# A nanobody against an Acidobacteriota cytochrome c domain-containing protein

Target sequence: MMKKSNRIAKLAVAAALLGLAALPVRAQSAGESLYKTKCAACHGADGKGETAIGKANKLQDLGSADVQKQSDTQLTEIITNGKNKMPAYGKSMKPEQIKDLVVYVRALSKK

Starting nanobody, numbered sequentially along the chain: QVQLQESGGGLVQAGGSLRLSCAASGNTFSLLSAGWYRQAPGKERELVAGIVGDRMTYYADSVKGRFTISRDNAKNTVYLQMNSLKPEDTAVYYCAVGHGPGIESESDYDYWGQGTQVTVSS

Here is the predicted structure of the unmutated complex.
């Protein structure tokens, strides 16, 4: 192989490493993105339910101990099947998307 | 791709009732939110009532206790039952529907009706 190939390969490796290092520090998780588009209109960006519709329907704080003590299975069932006035998402979301939402709901306890 | 047809507006005396209907046709799959807005002469258009799914409702303070939003998914129709009407309720009423769960902003809705006039005489 010619010496030019080694220099191109080194530059390509360095560019790839720099490209990975340049990923946004604040990249949104899949769960955060889904939450913002599907949930935040009612539950609020912070999960506290302090939106106009959240207050009107007395939504729980998703970061509260009462919500957070529920198992991942219980939270998954609520998102999948709905509960009380909350609509069901099981037909509009894949199971992996609902899993990502549960992970994000857990993060709301950290505020 | 979704068309909305409002009906049920008209002239009514104060204290009376009207029921507005908003029938959706076309590709109505996955509609999640619906709302009724109104615009009185010289005023900005305002949200009167909204619904997400079948049961999560919101009402403006000025209509709470007098108006009821509901929907019939089998008929793809949204209703606004308006009781104890006042002259201040005089406006053009618009229905709107959306695929997302938001109801509070006009940008939350993907499709809008043409509007139906409600006139409440004193």
């Amino acid at each position: 192989m010619m010496k030019k190939s080694n220099r191109i390969a080194k530059l390509a490796v360095a560019a790839a490493l720099l490209g990975l290092a340049a990923l946004p520090v604040r990249a949104q998780s899949a769960g955060e993105s889904l939450y913002k588009t599907k949930c935040a209109a009612c539950h609020g960006a912070d999960g506290k339910g302090e939106t106009a519709i959240g207050k009107a329907n007395k939504l729980q704080d998703l970061g509260s101990a009462d919500v957070q003590k529920q198992s991942d299975t219980q939270l998954t069932e609520i998102i999948t099947n709905g509960k009380n006035k909350m609509p069901a998402y099981g037909k509009s979301m894949k199971p992996e998307q609902i899993k990502d939402l549960v992970v994000y709901v857990r993060a709301l306890s950290k505020k | 791709q979704v068309q909305l047809q409002e009906s049920g507006g008209g002239l009514v005396q104060a204290g009376g009732s009207l029921r507005l209907s908003c029938a959706a046709s076309g590709n109505t799959f996955s509609l999640l939110s619906a709302g009724w807005y109104r615009q009185a002469p010289g005023k900005e258009r305002e949200l009167v009532a909204g619904i997400v799914g079948d049961r999560m409702t919101y009402y403006a303070d000025s209509v709470k206790g007098r108006f009821t939003i509901s929907r019939d998914n089998a008929k793809n129709t949204v209703y606004l039952q308006m009781n104890s009407l006042k002259p201040e309720d005089t406006a053009v009423y618009y229905c709107a529907v959306g695929h997302g769960p938001g109801i509070e902003s006009e940008s939350d809705y993907d499709y809008w009706g043409q509007g139906t006039q409600v006139t409440v005489s004193s």

All structures and binding outcomes described here are computational predictions, not measurements.

## The CDR loops around target Ile53

Step 1 combined R55D, P101I, G102A and I103V in the nanobody, and ranked far worse than the start. Originally, binder Arg55 lay against target Lys85, Pro101 against target Lys38 and Ala41, and Ile103 against target Ile53, while Gly102 grazed Ala41. The variant had no reliable pose. Replacing both a rigid proline and a flexible glycine may have reshaped CDR3, though no single substitution could be blamed.

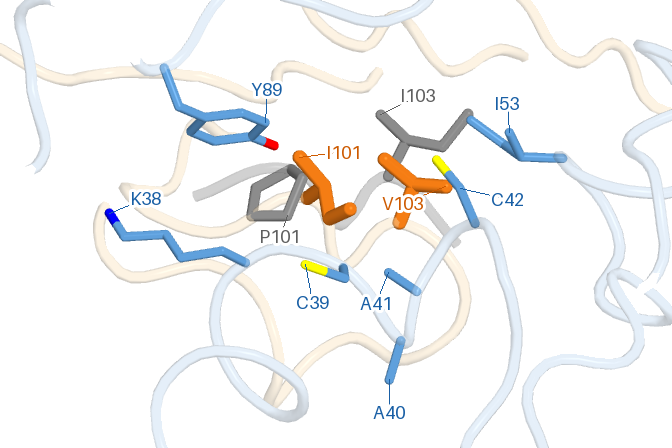
P101I and I103V near target Lys38, Ala41 and Ile53, with old side chains in gray, new ones in orange and target residues in blue. These views use one predicted model apiece and draw its polar contacts as dashes; a bond that most other predictions lack is treated as absent in the text.

Step 2, with L32Y, M56L, Y58K and I103M, also ranked far worse. Binder Met56 had nestled among target Cys42, Ile53, Asn57, Leu59 and Lys85, and Tyr58 had covered target Ala52 and Ile53. The binder's Leu32 and Ile103 had met target Pro87 and Ile53, respectively. No convincing complex emerged, perhaps because branched leucine and charged lysine fitted poorly where a pliable chain and an aromatic ring had been.

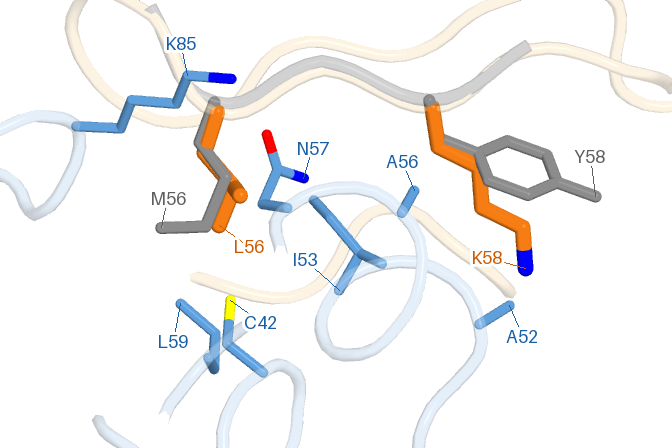
M56L and Y58K laid onto the earlier pose, near target Cys42, Ala52, Ile53 and Asn57.

In step 3, V52L and T57V together ranked far below the start. Binder Val52 had only brushed target Cys42, Ile53 and Pro87, and the backbone of Thr57 had hydrogen-bonded to target Asn57. The variant could not be placed with confidence. Valine retains the backbone groups of threonine, so any effect on that bond would presumably have been indirect.

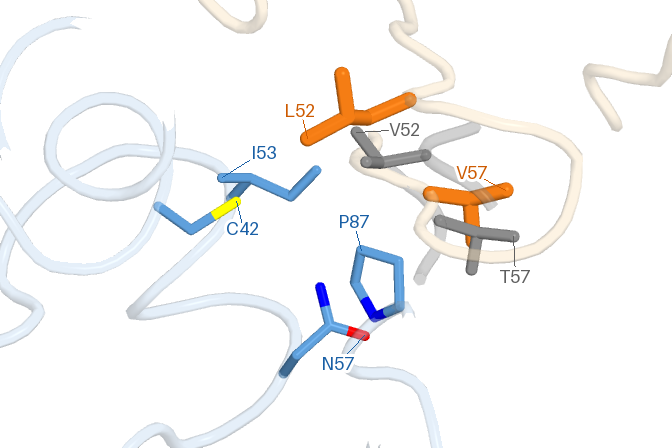
T57V and V52L beside target Cys42, Ile53, Asn57 and Pro87.

Step 4 introduced G53N, T57E, Y58H and E104R, and the ranking fell steeply. Binder Glu104 had rested on target Ala52 and hydrogen-bonded to its backbone, and arginine cannot accept such a bond as a carboxylate does. The other substitutions added bulk at binder Gly53, close to target Pro87, and altered the CDR2 residues that met target Asn57, Ala52 and Ile53. Without a dependable pose, their effects could not be separated.

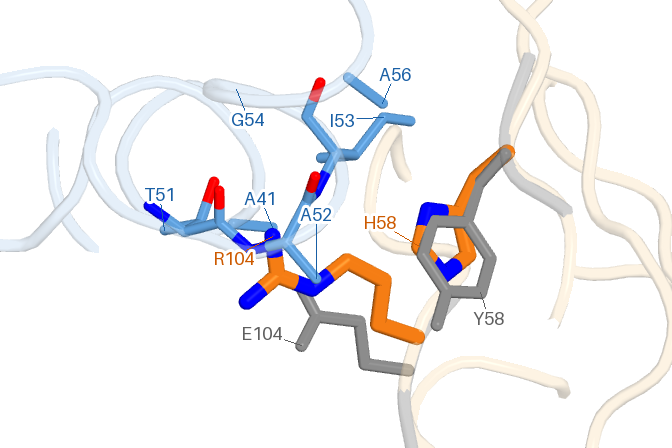
E104R and Y58H overlaid on the earlier pose, near target Thr51, Ala52, Ile53 and Ala56.

The pair T57H and I103Y, in step 5, likewise ranked far worse. Rings replaced compact side chains at binder positions that had contacted target Asn57 and Ile53. Crowding was a plausible cause, but there was no trustworthy pose to confirm it.

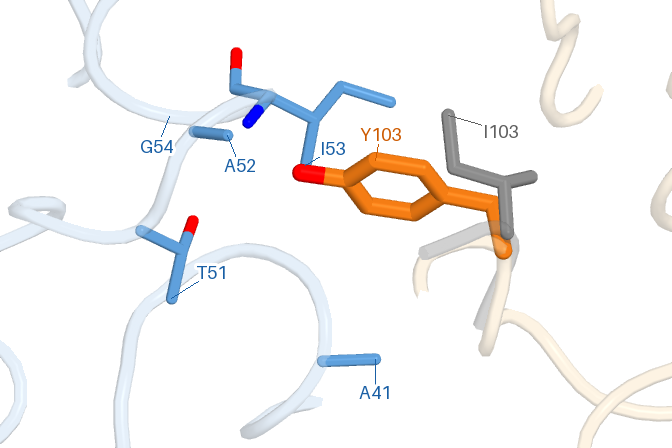
I103Y laid onto the earlier pose, near target Ala41, Ala52 and Ile53.

Step 6 made L32Q, G53S, Y58F and E104D, and ranked much worse too. It placed polar groups near the nonpolar ring of target Pro87, removed the hydroxyl of binder Tyr58 and shortened the acid that had reached the backbone of target Ala52. Modest as these changes were, together they left no credible pose, and the starting nanobody remained the working design.

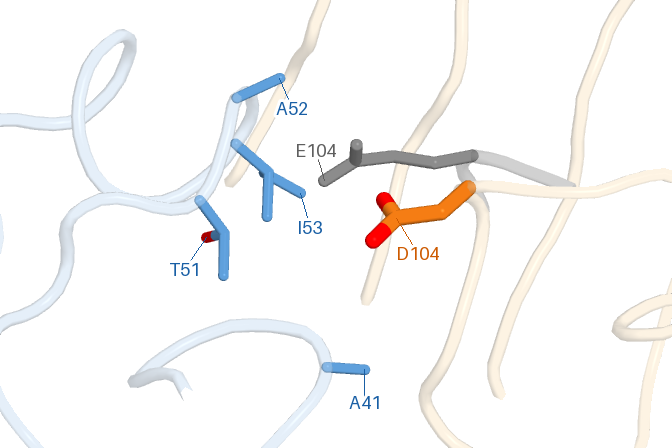
E104D superimposed on the earlier pose, beside target Thr51, Ala52 and Ile53.

## The target's Lys38 and Pro87 regions

Step 7 made the single substitution G100D, which ranked better and was carried forward. Binder Gly100 had made no lasting contact with the target, whereas Asp100 formed a salt bridge with target Lys38. The likely explanation was that a negative charge now paired with this lysine on a target helix, while the existing contacts stayed in place.

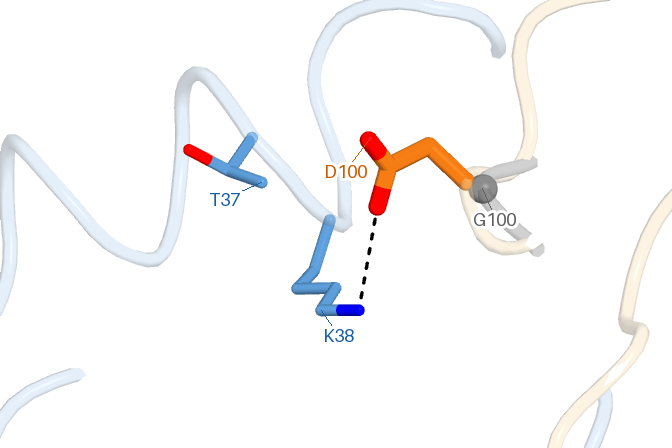
G100D beside target Thr37 and Lys38.

Step 8 added L32M and E106P, ranked better again and became the working design. In CDR1, binder Leu32 had contacted target Pro87, and the longer, more flexible Met32 also reached target Tyr89. Methionine's sulfur and nonpolar chain generally sit well against rings. Binder position 106 had no stable target contact before or after, although proline may have stiffened CDR3, so either substitution could have contributed.

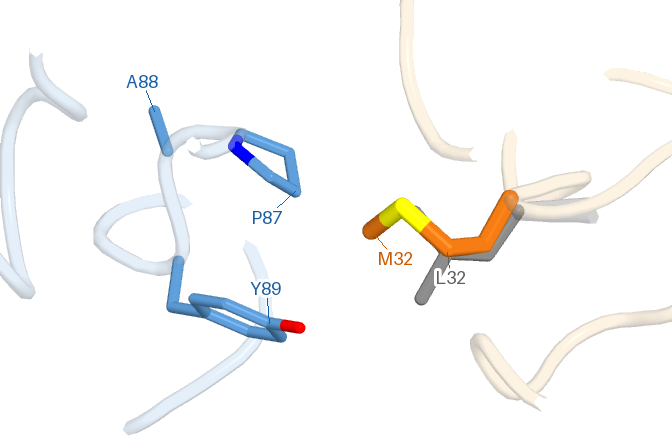
L32M near target Pro87, Ala88 and Tyr89.

## The CDR2 contact patch and its surroundings

With V52I, H99R, I103V and S105R, step 9 ranked better than the working design, and all four were kept. Binder Val52 had by then settled against target Cys42 and Ile53, but Ile52 touched only Ile53. The smaller Val103 merely skimmed that same target residue, and binder Met56 lost its contact with target Cys42. Neither new arginine engaged the target steadily, although His99 had grazed target Lys38.

Meanwhile, binder Glu104 gained a hydrogen bond to the backbone of target Ile53. A slight resettling of CDR3 may have outweighed the lost packing, but the contacts did not fully explain the improvement.

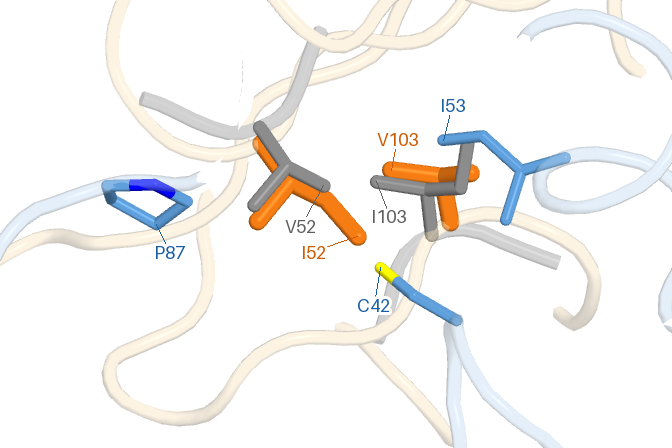
V52I and I103V near target Cys42, Ile53 and Pro87.

Step 10 tried M56V, T57L, Y58S and G102K, which ranked far worse than the working design. The smaller valine and serine probably could not fill the space that binder Met56 and Tyr58 had occupied around target Ile53. The variant also enlarged binder residue 57, by target Asn57, and put a long, charged chain at 102, by target Ala41. No reliable pose was found.

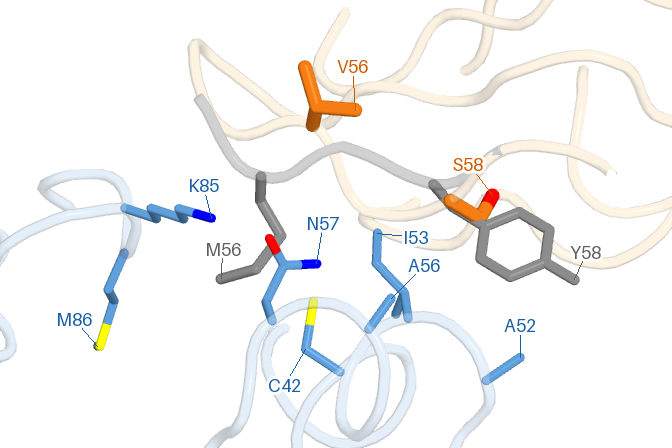
M56V and Y58S laid onto the earlier pose, near target Ala52, Ile53, Asn57 and Lys85.

S33T and S107E, in step 11, left the ranking about level and were not adopted. Neither binder position held a steady contact in either form. Elsewhere, binder Val103 regained its packing against target Ile53 while Glu104 lost its hydrogen bond to that residue's backbone, small shifts that may have offset each other.

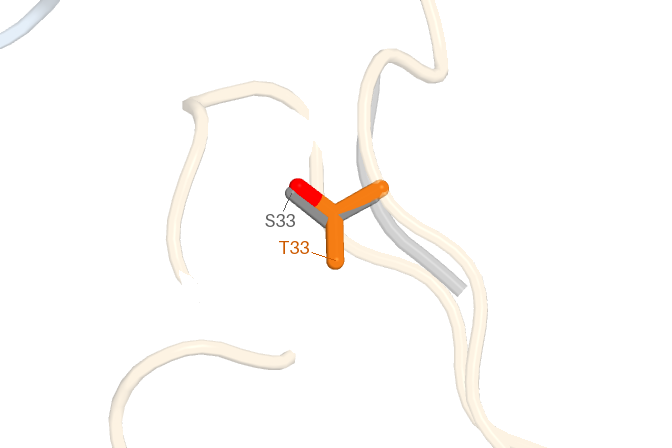
S33T, with no target residue close enough to be drawn.

Step 12 paired D54E with S107E and ranked about the same, so the working design stood. Although binder position 54 lies in CDR2, neither aspartate nor the longer glutamate found a lasting partner on the target. Glu107 found none either.

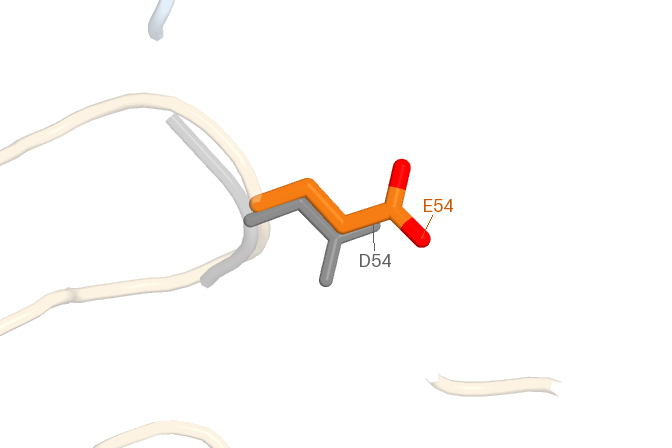
D54E, with no target residue within drawing range.

In step 13, M56L, P101A, G102S and R105S ranked far worse. Binder Met56 had spanned target Ile53, Asn57, Leu59 and Lys85, Pro101 had leaned on target Lys38, and Gly102 had skimmed target Ala41. Arg105 had no steady partner. As in step 2, a variant carrying Leu56 lacked a convincing pose, though changing the proline and glycine beside binder Asp100 could equally have disturbed the fit.

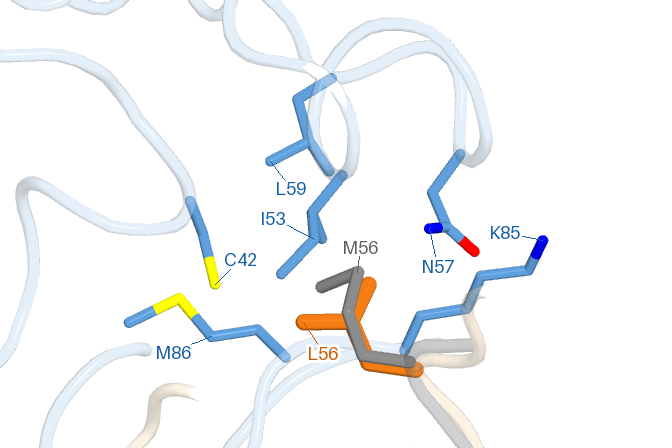
M56L among target Ile53, Asn57, Leu59 and Lys85.

Step 14, I52E with T57D, brought another large drop in rank and no dependable pose. Binder Ile52 had made a hydrophobic contact with target Ile53, where a charged glutamate would probably be costly to bury. Binder Thr57, whose backbone bonded to target Asn57, had now been replaced by nonpolar, aromatic and acidic residues, always in much poorer variants but never on its own.

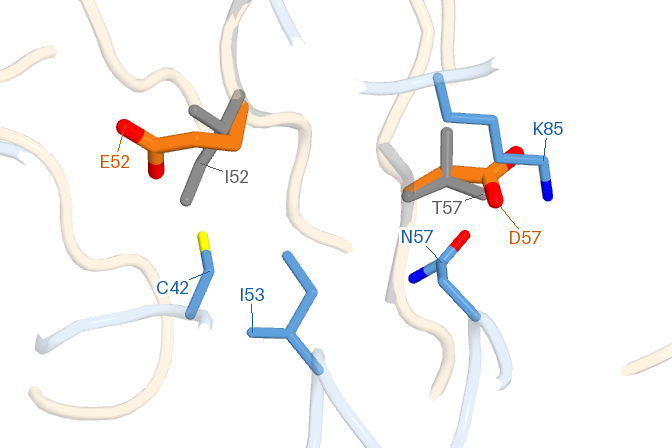
T57D and I52E near target Cys42, Ile53, Asn57 and Lys85.

## Polar positions and their neighbors in CDR3 and CDR2

Step 15 tested S107E alone; it ranked about even and was not retained. Neither serine nor glutamate at this binder position held on to the target. In agreement with steps 11 and 12, an added charge without a partner seemed to matter little.

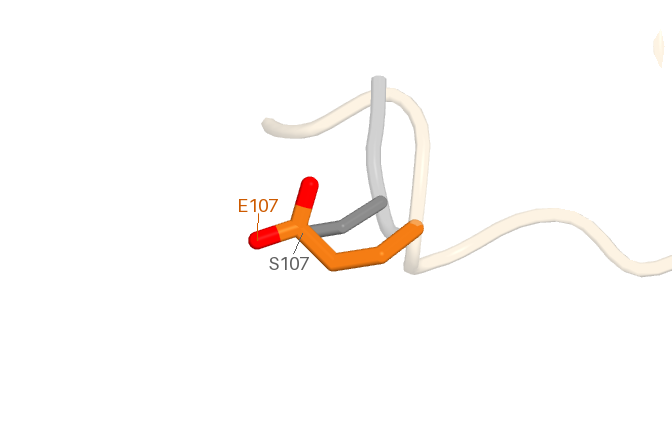
S107E, with no target residue near enough to be shown.

For step 16, D100G and E104A, the ranking was far worse. These removed the binder carboxylates that had formed the salt bridge to target Lys38 and the hydrogen bonds to the backbone of target Ala52 and Ile53. No confident placement remained. Since the starting design had a pose with Gly100, the loss of Glu104 may have contributed, though the two substitutions were not separated here.

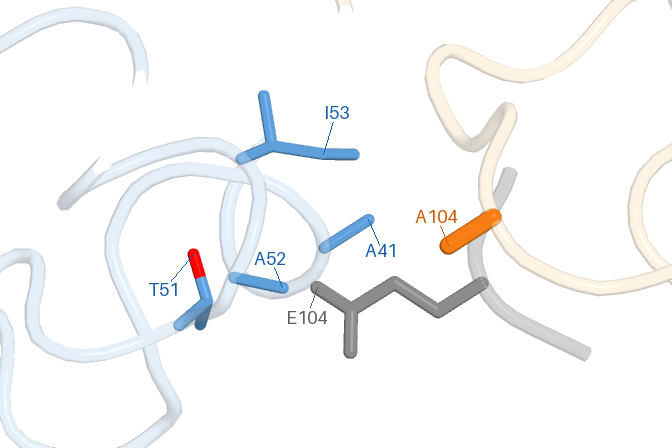
E104A near target Thr51, Ala52 and Ile53.

D54E by itself, in step 17, ranked much like the working design and was set aside. Binder position 54 again made no stable contact. Yet binder Glu104 lost its packing on target Ala52 and its hydrogen bonds to the backbone of Ala52 and Ile53. The level ranking despite this loss cautioned against treating those particular bonds as indispensable.

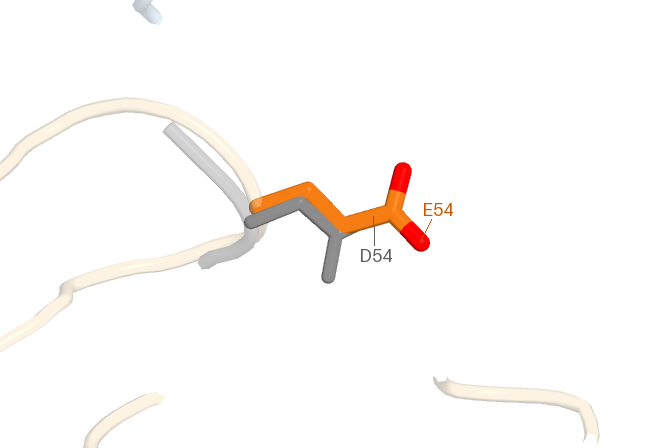
D54E, with no target residue close enough to appear.

Step 18 combined G53L and Y58N and ranked far worse, without a credible pose. Leucine added bulk where binder Gly53 had just grazed target Pro87, and small, polar asparagine replaced the ring that had covered target Ala52 and Ile53. Crowding at one site or lost packing at the other could have been responsible.

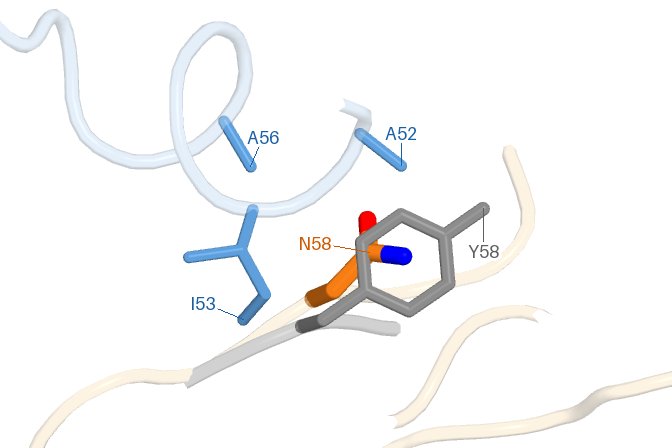
Y58N beside target Ala52, Ile53 and Ala56.

In step 19, G53A and D100N ranked far below the working design. Binder Ala53 sat more closely against target Pro87 than glycine had, and neutral Asn100 made a hydrogen bond to target Lys38 in place of the salt bridge. Binder Met32 lost target Tyr89, while Met56 exchanged target Leu59 for Cys42. Losing the charge pair was a plausible cause, consistent with step 7, but the added methyl group may also have nudged the neighboring loops.

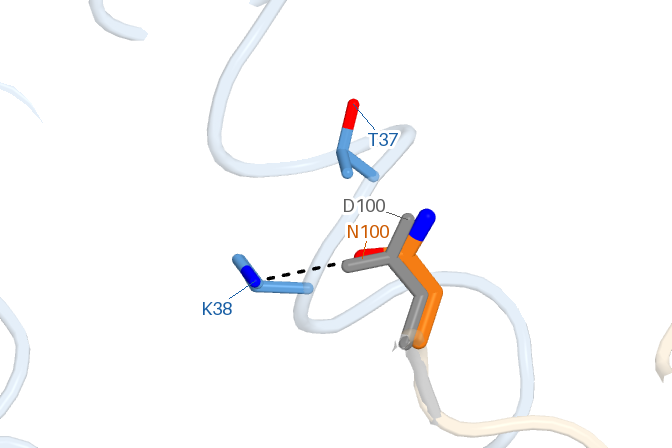
D100N beside target Thr37 and Lys38.

## The interface as a whole

The best design was the one from step 9, carrying L32M, V52I, H99R, G100D, I103V, S105R and E106P. It ranked far better than the start, and its predicted interface was moderately confident.

Final sequence: QVQLQESGGGLVQAGGSLRLSCAASGNTFSLMSAGWYRQAPGKERELVAGIIGDRMTYYADSVKGRFTISRDNAKNTVYLQMNSLKPEDTAVYYCAVGRDPGVERPSDYDYWGQGTQVTVSS

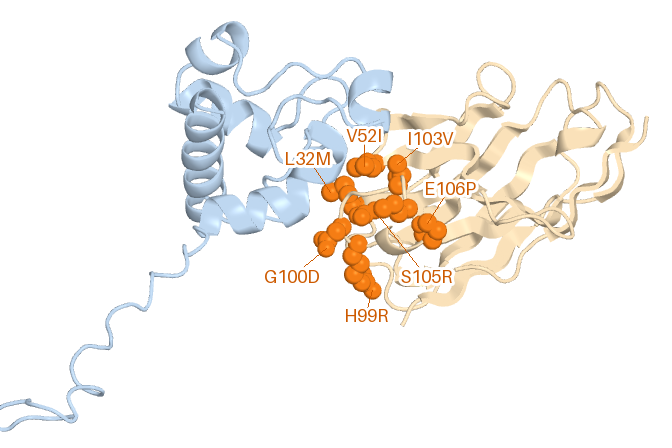
The final complex, with the target in pale blue, the binder in pale orange and the side chains that differ from the start as orange spheres.

The predictions favored a binder that surrounded target Ile53 and its neighbors with nonpolar side chains: an aliphatic residue at 52, a flexible methionine at 56 and tyrosine at 58. Binder Thr57 supplied a backbone hydrogen bond to target Asn57, Arg55 lay along target Lys85, and Met32 reached target Pro87 and Tyr89. In CDR3, the best-supported preference was for a negative charge at 100 opposite target Lys38, the only gain traced to a single substitution. Pro101 and Glu104 also appeared worth keeping, although the latter's hydrogen bonds varied between models.

The predictions disfavored variants that enlarged binder Gly53 or Gly102, replaced Met56, Thr57, Tyr58, Pro101 or Glu104, put a charge at 52 or neutralized Asp100. Those substitutions always came in groups, so the warnings apply most firmly to the combinations. The changes tried at binder positions 33, 54 and 107, which had no steady target contact, made little difference to predicted binding.